# Fitting a minibinder to a staphylococcal phosphoesterase

The surface this binder covers is built from one target helix, the short strand and loop leading into it, and a neighbouring loop. It mixes aromatic side chains with glutamates and glutamines. The target is BN1048_00331, a putative phosphoesterase from Staphylococcaceae, and the binder is a helical minibinder of 78 residues.

Target sequence: MKFGIALFPSKKLQDTVNQYRKRYDARYSYIAPHITVKEAFEAEEHEKPQIAEFIKQVAAKHQPTEIEIKKVSSFAPKKQVVYFKVEPNETLSSIHDAFNEGGFYGKASHPFVPHFTLAQEDTAQKFEDTLSHLQMIGIEHSETLDKISLCVQLDNGIWHVTETFKLGQQ

Starting binder: QSSSELMRRIRRTLFWVFFFMSKAVEALRELREGEEDEDEGDSEEGREERRAKLRKALAALMQMLRRLLRLLREARQQ

Backbone model:
């Protein structure tokens, strides 16, 4: 089974991000807008209880955190991804490191850049046009994130939230 | 690749051994602190809850240790 760990934002921000994702993100129908803190990893179904217990422990050790979004950025030229950049956030980085630096189902392959994807393109020419359009978005948004979600990928490719863990609860 | 997969399973099982060992140590510390301060959490329900937390952590640890031993035997049979 494929699992992933993410934080999902408010409906307001999801609607805003999905406004662009409908057109520019092939994964629009498979997963809601989110911040990934653990990329997809393989585990057996019987491992889910201890995975959930570990996530609960990580969540309990962190407080709800305010995130800020002030601009659009991209991973170009390395990756054709356009995103709302989440300003540096110590809580999110600490959560990410808990899932990636201590032997929990492998290490992250890239530095942590918290973000909400707006577009993912296959070709450089289409991507350059998309980036030019999306960079003109004026965005200023803040909200409090207070939950970590465990997700599982279904056979049809859709990601389902199987369990949610509140930050700061003992 | 079968050998590589077996090593991955061993490393993953070791992660869970240490995780549940840490949980057991924490549960034991909480139980000892409750006994040293008889006024804190002095209900019988509170004491039994702390004991149950320790038992649960130890059971999970033992399960992971048995799994680790099975995987190590499989590794020797390669």
């Amino acid at each position: 089974m494929k699992f992933g760990i993410a934080l999902f934002p408010s409906k307001k921000l999801q609607d805003t991000v999905n406004q662009y994702r409908k057109r520019y993100d092939a994964r629009y129908s498979y997963i809601a807008p989110h911040i990934t803190v653990k990329e997809a990893f393989e585990a057996e179904e019987h491992e889910k209880p201890q995975i959930a217990e570990f996530i609960k422990q990580v969540a309990a050790k962190h407080q709800p955190t305010e995130i800020e979004i002030k601009k659009v950025s991209s991973f170009a030229p390395k990756k054709q991804v356009v995103y709302f950049k989440v300003e540096p956030n110590e809580t999110l980085s600490s959560i990410h490191d808990a899932f990636n630096e201590g032997g929990f189902y492998g290490k992250a392959s890239h530095p942590f850049v918290p973000h909400f994807t707006l577009a993912q393109e296959d070709t450089a020419q289409k991507f350059e046009d998309t980036l030019s359009h999306l960079q003109m978005i004026g965005i200023e948004h803040s909200e409090t994130l207070d939950k970590i979600s465990l997700c599982v990928q279904l056979d049809n490719g859709i990601w389902h939230v199987t369990e949610t863990f509140k930050l700061g609860q003992q | 690749q079968s050998s590589s997969e077996l090593m991955r399973r061993i490393r993953r099982t070791l992660f869970w051994v240490f995780f549940f060992m840490s949980k057991a140590v924490e549960a034991l510390r909480e139980l000892r602190e409750g006994e040293e301060d008889e006024d804190e959490g002095d209900s019988e329900e509170g004491r039994e809850e702390r004991r149950a937390k320790l038992r649960k952590a130890l059971a999970a640890l033992m399960q992971m240790l048995r799994r680790l031993l099975r995987l190590l035997r499989e590794a020797r049979q390669q």

All structures and binding outcomes here are predictions, with no experimental measurements behind them.

At the start, the binder's first helix lays Phe15, Trp16, Phe19 and Phe20 against the target. Its Arg12 and Lys23 flank this aromatic cluster, pairing with target Glu47 and Glu53 respectively. Each step edits the best design so far and is compared with it.

## The rim of the site and the binder's framework

The first step, D42M, changes the binder's loop, where Asp42 has no lasting contact with the target. What happens to binding? It is predicted to stay put. Methionine makes no lasting contact either, so trading a charge for a hydrophobic side chain probably matters little here. The edit is set aside.

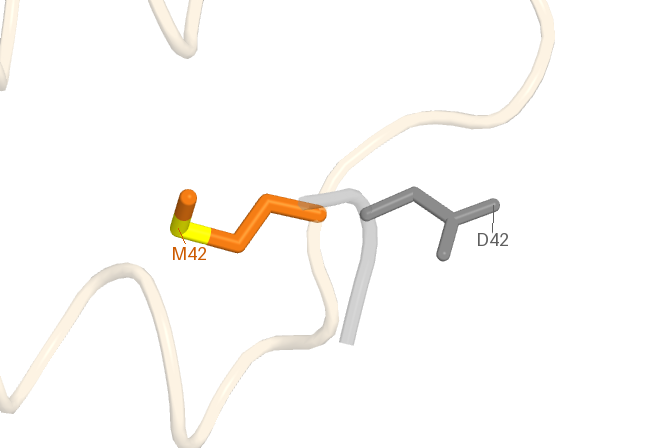
The D42M site, with no target residue near enough to draw; close-ups show the old side chain in gray, the new one in orange and target residues in blue. Each close-up shows one of several predicted models, with close polar atoms joined by dashes; some don't hold up in repeat predictions, and the text doesn't count them.

Binder Lys23, on the first helix, forms a salt bridge with target Glu53. Does K23H outperform the best design so far? No, it is predicted to bind less well. Histidine rests against Glu53 without forming the bridge. Its rigid, polar ring may fit this spot too poorly to make up for what lysine supplied. Lysine stays.

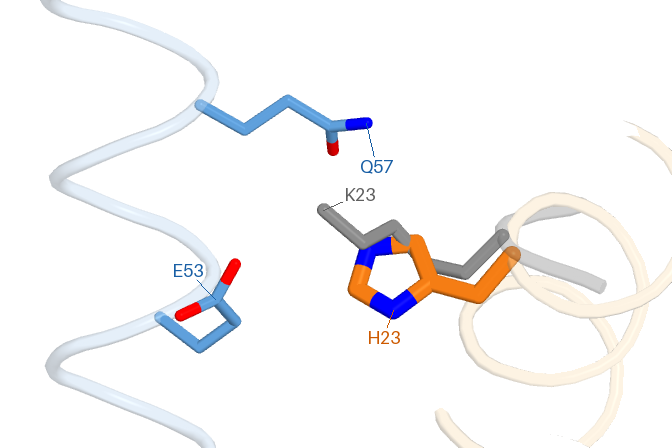
K23H beside target Glu53 and Gln57.

Suppose A52R is swapped into the second helix, where binder Ala52 makes no persistent target contact. Would that be an upgrade? The prediction is more of a wash. Even the long arginine finds no stable partner on the target, which probably explains the indifference, and the edit is dropped.

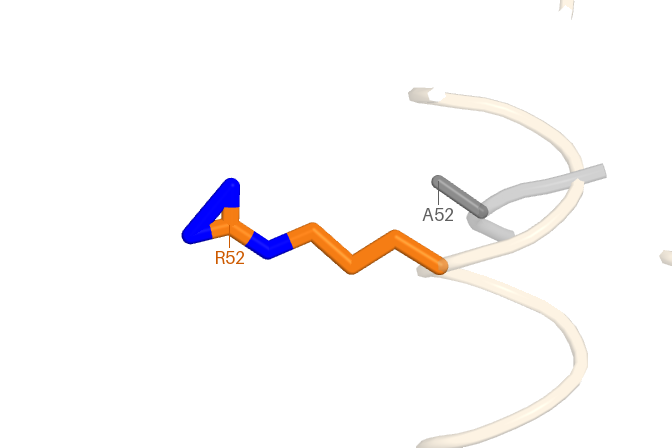
The A52R site, with no target residue close enough to show.

Binder Met64, also on the second helix, only grazes target Gln50. Would M64N impair recognition of the target? No, recognition is predicted to improve. Asn64 forms a hydrogen bond with Gln50, although binder Phe15 loses its contact with target Gly102. An amide can both donate and accept hydrogen bonds, so it plausibly suits a glutamine better than methionine does. M64N is carried forward.

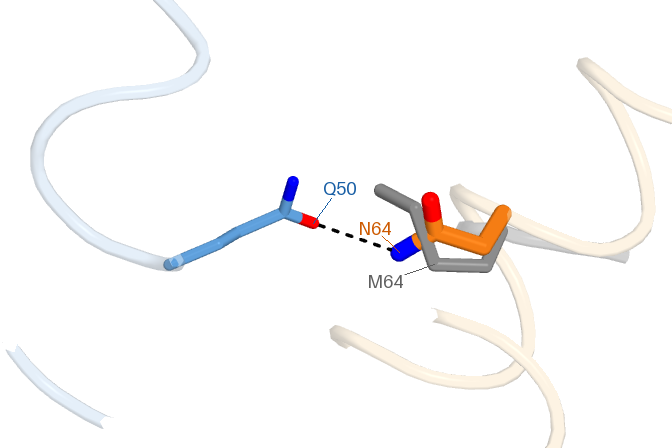
M64N next to target Gln50.

Binder Ala24 sits on the first helix without any regular target contact. How would binding shift with A24S? It would probably strengthen. Serine has no regular contact either, so the contacts do not explain the gain. A24S joins M64N in the best design so far.

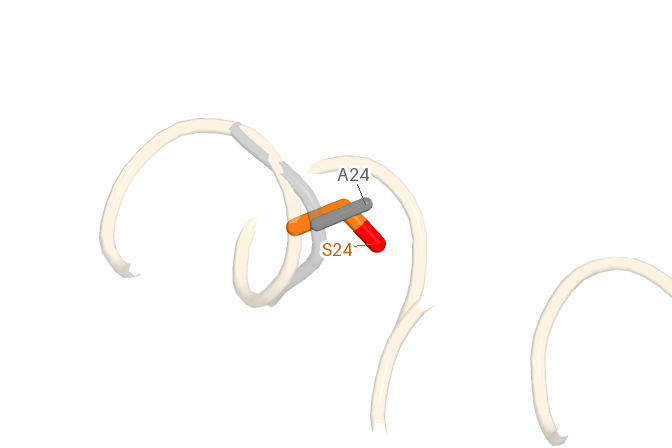
The A24S site, with no target residue within drawing range.

Earlier on that helix, binder Arg9 now forms a salt bridge with Glu44 in a target loop. Should we expect R9K to boost binding? No, expect about the same. Lysine keeps the positive charge but holds no steady contact. The bridge may therefore be worth little, as is common for charge pairs exposed to water. Arg9 is retained.

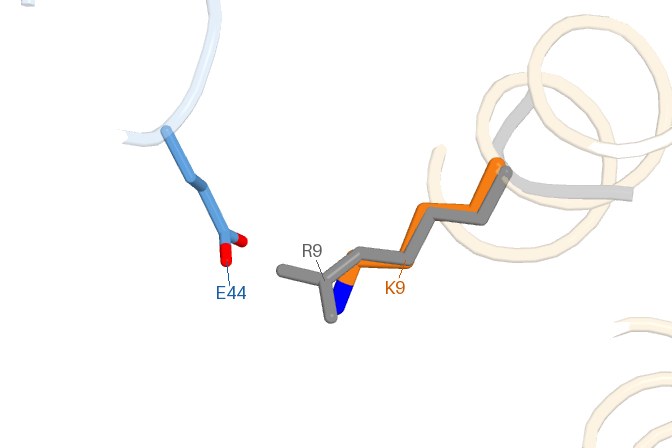
R9K near target Glu44.

## The aromatic face of the first helix

Binder Phe15 lies against target Phe54, Gly103 and Phe104. What happens to binding in the F15Q variant? It likely goes down. Glutamine merely brushes Gly103. Elsewhere, binder Phe20 gains contact with target Glu53 and binder Lys56 forms a salt bridge to it, but these apparently cannot replace a ring nestled against the target's phenylalanines. The edit is discarded.

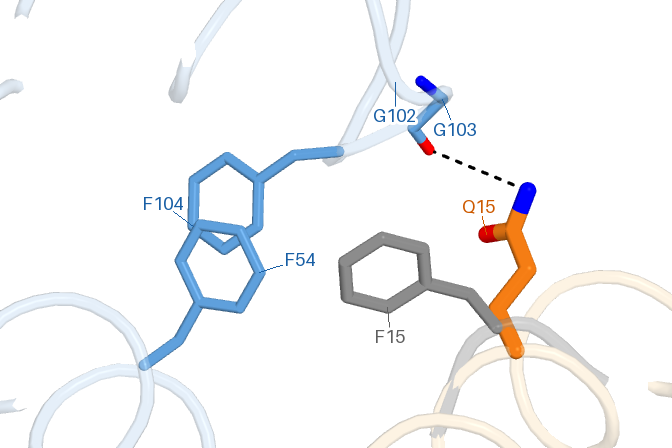
F15Q with target Phe54, Gly102, Gly103 and Phe104.

Binder Phe20 rests on target Gln50. Is it correct to say that F20T outperforms the best design so far? No, it underperforms in the prediction. Threonine hardly reaches Gln50, and a new hydrogen bond from binder Arg67 to target His46 does not rescue it. A broad ring probably covers the glutamine in a way that a short side chain cannot, so Phe20 stays.

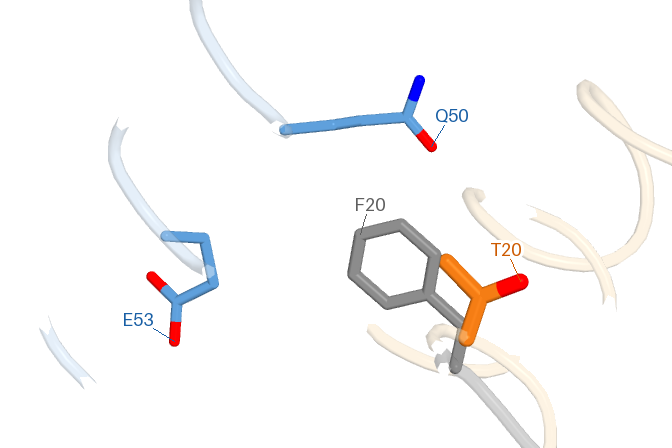
F20T beside target Gln50 and Glu53.

Suppose we try F15V, again replacing the binder ring that meets target Phe54, Gly103 and Phe104. Would that be an upgrade? No, a large downgrade is predicted. Valine keeps only a faint contact with Gly103, while binder Phe20 picks up target Glu53. Hydrophobicity alone seems insufficient: valine lacks the ring's reach, and its branching next to the backbone is also less favorable in a helix. Phe15 remains.

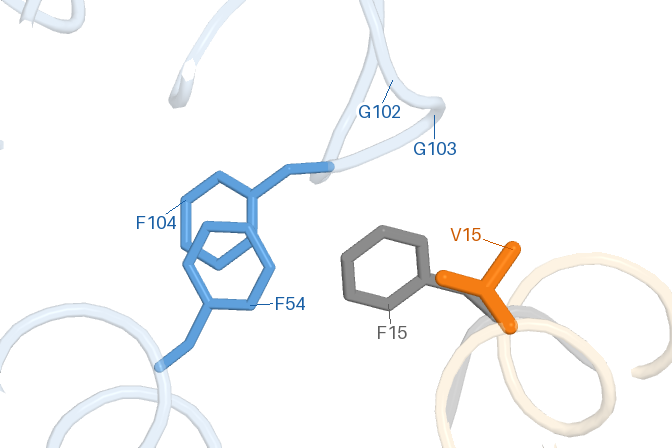
F15V facing target Phe54, Gly102, Gly103 and Phe104.

One turn along, binder Phe19 covers Glu53, Phe54 and Gln57 on the target helix. Is it true that F19N would impair recognition? Yes, the prediction is for weaker binding. Asparagine only skims Phe54, and binder Lys23 loses both its packing and its salt bridge with Glu53. The ring may serve both to bury target surface and to keep its neighbour in position. The edit is not kept.

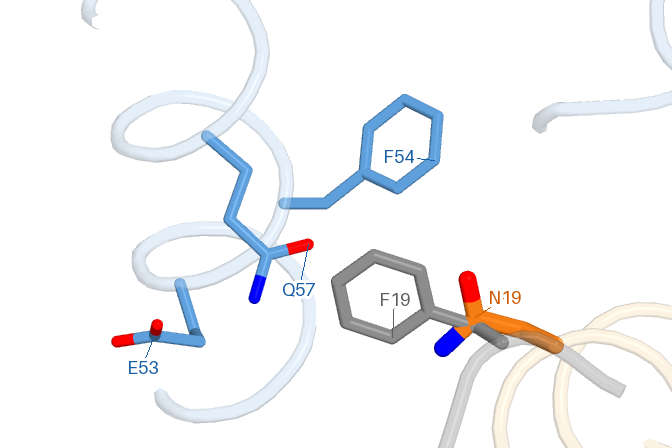
F19N with target Glu53, Phe54 and Gln57.

## The aromatic face and its flanks

In the best design so far, binder Lys23 lies along target Glu53 and forms a salt bridge with it. How would binding shift if the binder took on K23L? It would probably strengthen. Leucine gives up the bridge but nestles against both Glu53 and Gln57.

Polar residues such as these have nonpolar carbon stems, which leucine can cover. Since histidine also lost the bridge and fared worse, albeit in an earlier design, the quality of the packing seems to count for more than charge here. K23L is carried forward.

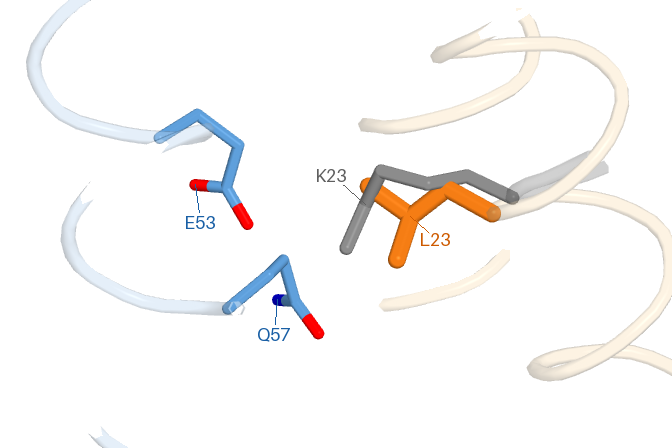
K23L alongside target Glu53 and Gln57.

Binder Trp16 sits among target Gln50, Ile51, Phe54, Phe104 and Tyr105. Should we expect W16F to boost binding? No, little change is expected. Phenylalanine loses Phe54 but keeps the other partners, and binder Phe15 regains target Gly102. The smaller ring apparently fills enough of this largely hydrophobic spot. With no gain, Trp16 stays.

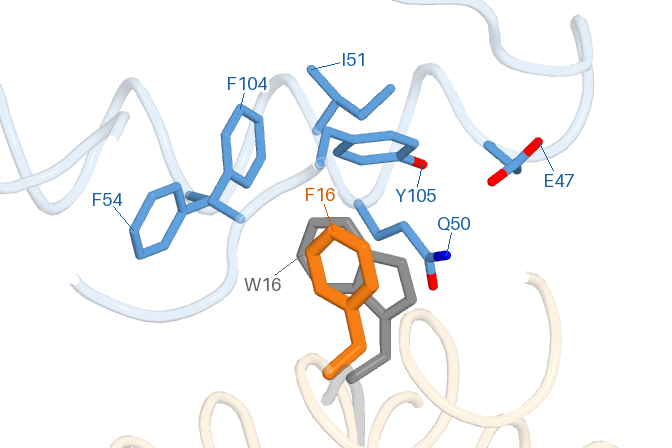
W16F among target Glu47, Gln50, Ile51, Phe54, Phe104 and Tyr105.

Binder Arg12 forms a salt bridge with target Glu47, leans on Tyr105 and donates a hydrogen bond to the backbone of target Glu42. What happens to binding with R12K? It likely holds steady. Lysine loses the backbone bond but preserves the bridge and the tyrosine contact, suggesting that a long, positive side chain is enough. The edit is set aside.

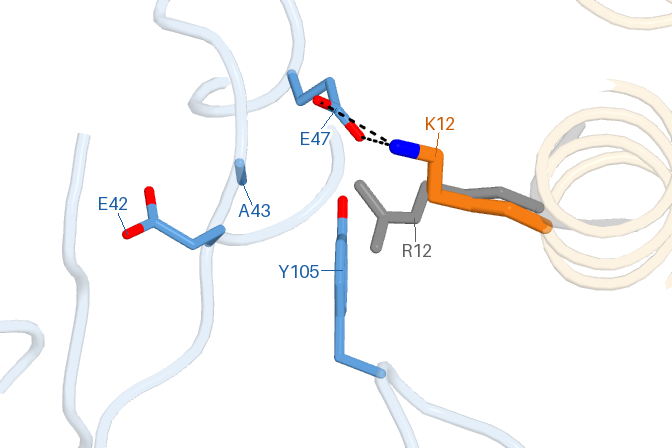
R12K with target Glu42, Ala43, Glu47 and Tyr105.

F15N replaces binder Phe15, which still lies against target Phe54, Gly103 and Phe104. Does this variant outperform the best design so far? No, its predicted binding is weaker. Asparagine scarcely meets Gly103, and binder Arg12 loses its hydrogen bond to the backbone of target Glu42. Like glutamine and valine, it fails to engage the target's phenylalanines, which is the likely common cause. Phe15 is kept.

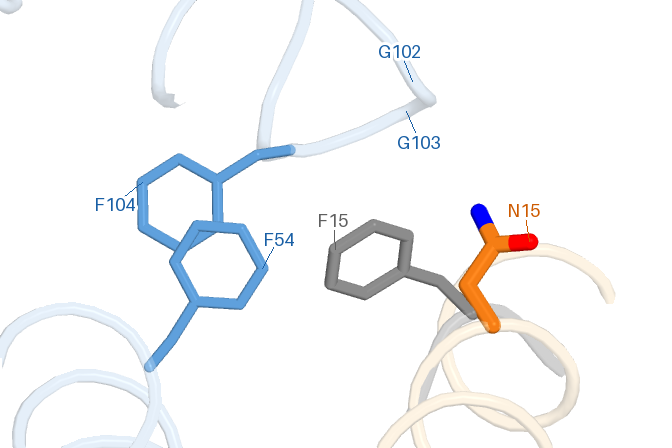
F15N opposite target Phe54, Gly102, Gly103 and Phe104.

## The second helix

Suppose L65Q goes in next to binder Asn64, replacing a leucine with no sustained target contact. Would that be an upgrade? No, it is predicted to make little difference. Glutamine finds no partner on the target either, so the interface probably does not depend on this position. The edit is dropped.

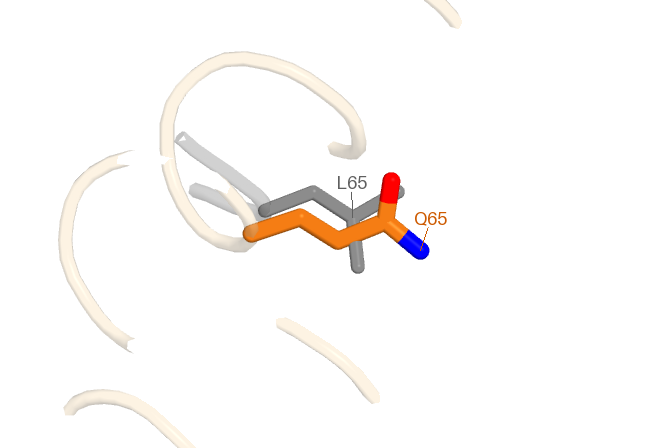
The L65Q site, with no target residue close enough to appear.

## What this target wants from a binder

The best design overall carries K23L/A24S/M64N. It is predicted to bind far better than the starting design, and its interface is modelled with confidence.

Final binder: QSSSELMRRIRRTLFWVFFFMSLSVEALRELREGEEDEDEGDSEEGREERRAKLRKALAALMQNLRRLLRLLREARQQ

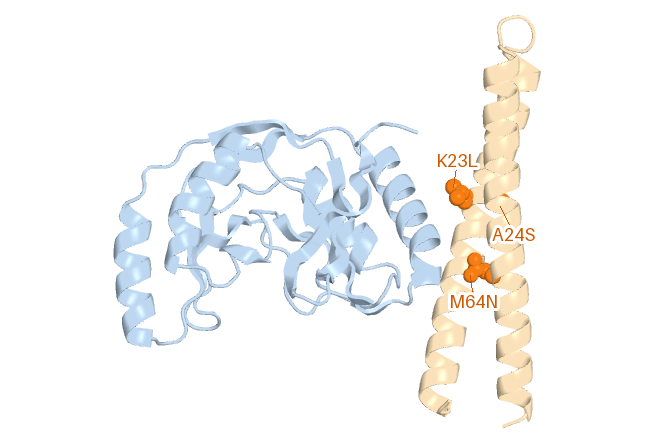
The whole final complex, with the target in pale blue, the binder in pale orange and the side chains that differ from the start as orange spheres.

The predictions favor an aromatic core on the binder's first helix. Phe15 meets target Phe54 and Phe104, Phe19 spans target Glu53, Phe54 and Gln57, and Phe20 covers target Gln50. Binder position 16, beside target Ile51, Phe104 and Tyr105, accepts tryptophan or phenylalanine.

Around that core, they favor leucine at binder position 23 against target Glu53 and Gln57, and asparagine at binder position 64 to hydrogen-bond with target Gln50. Arginine and lysine do about equally well at binder positions 9 and 12. Serine is preferred to alanine at binder position 24, for reasons the contacts do not reveal.

The predictions argue against histidine at binder position 23 and against smaller, nonaromatic side chains at 15, 19 and 20, above all valine at 15. The edits tried at binder positions 42, 52 and 65, which stay clear of the target, offer no predicted gain.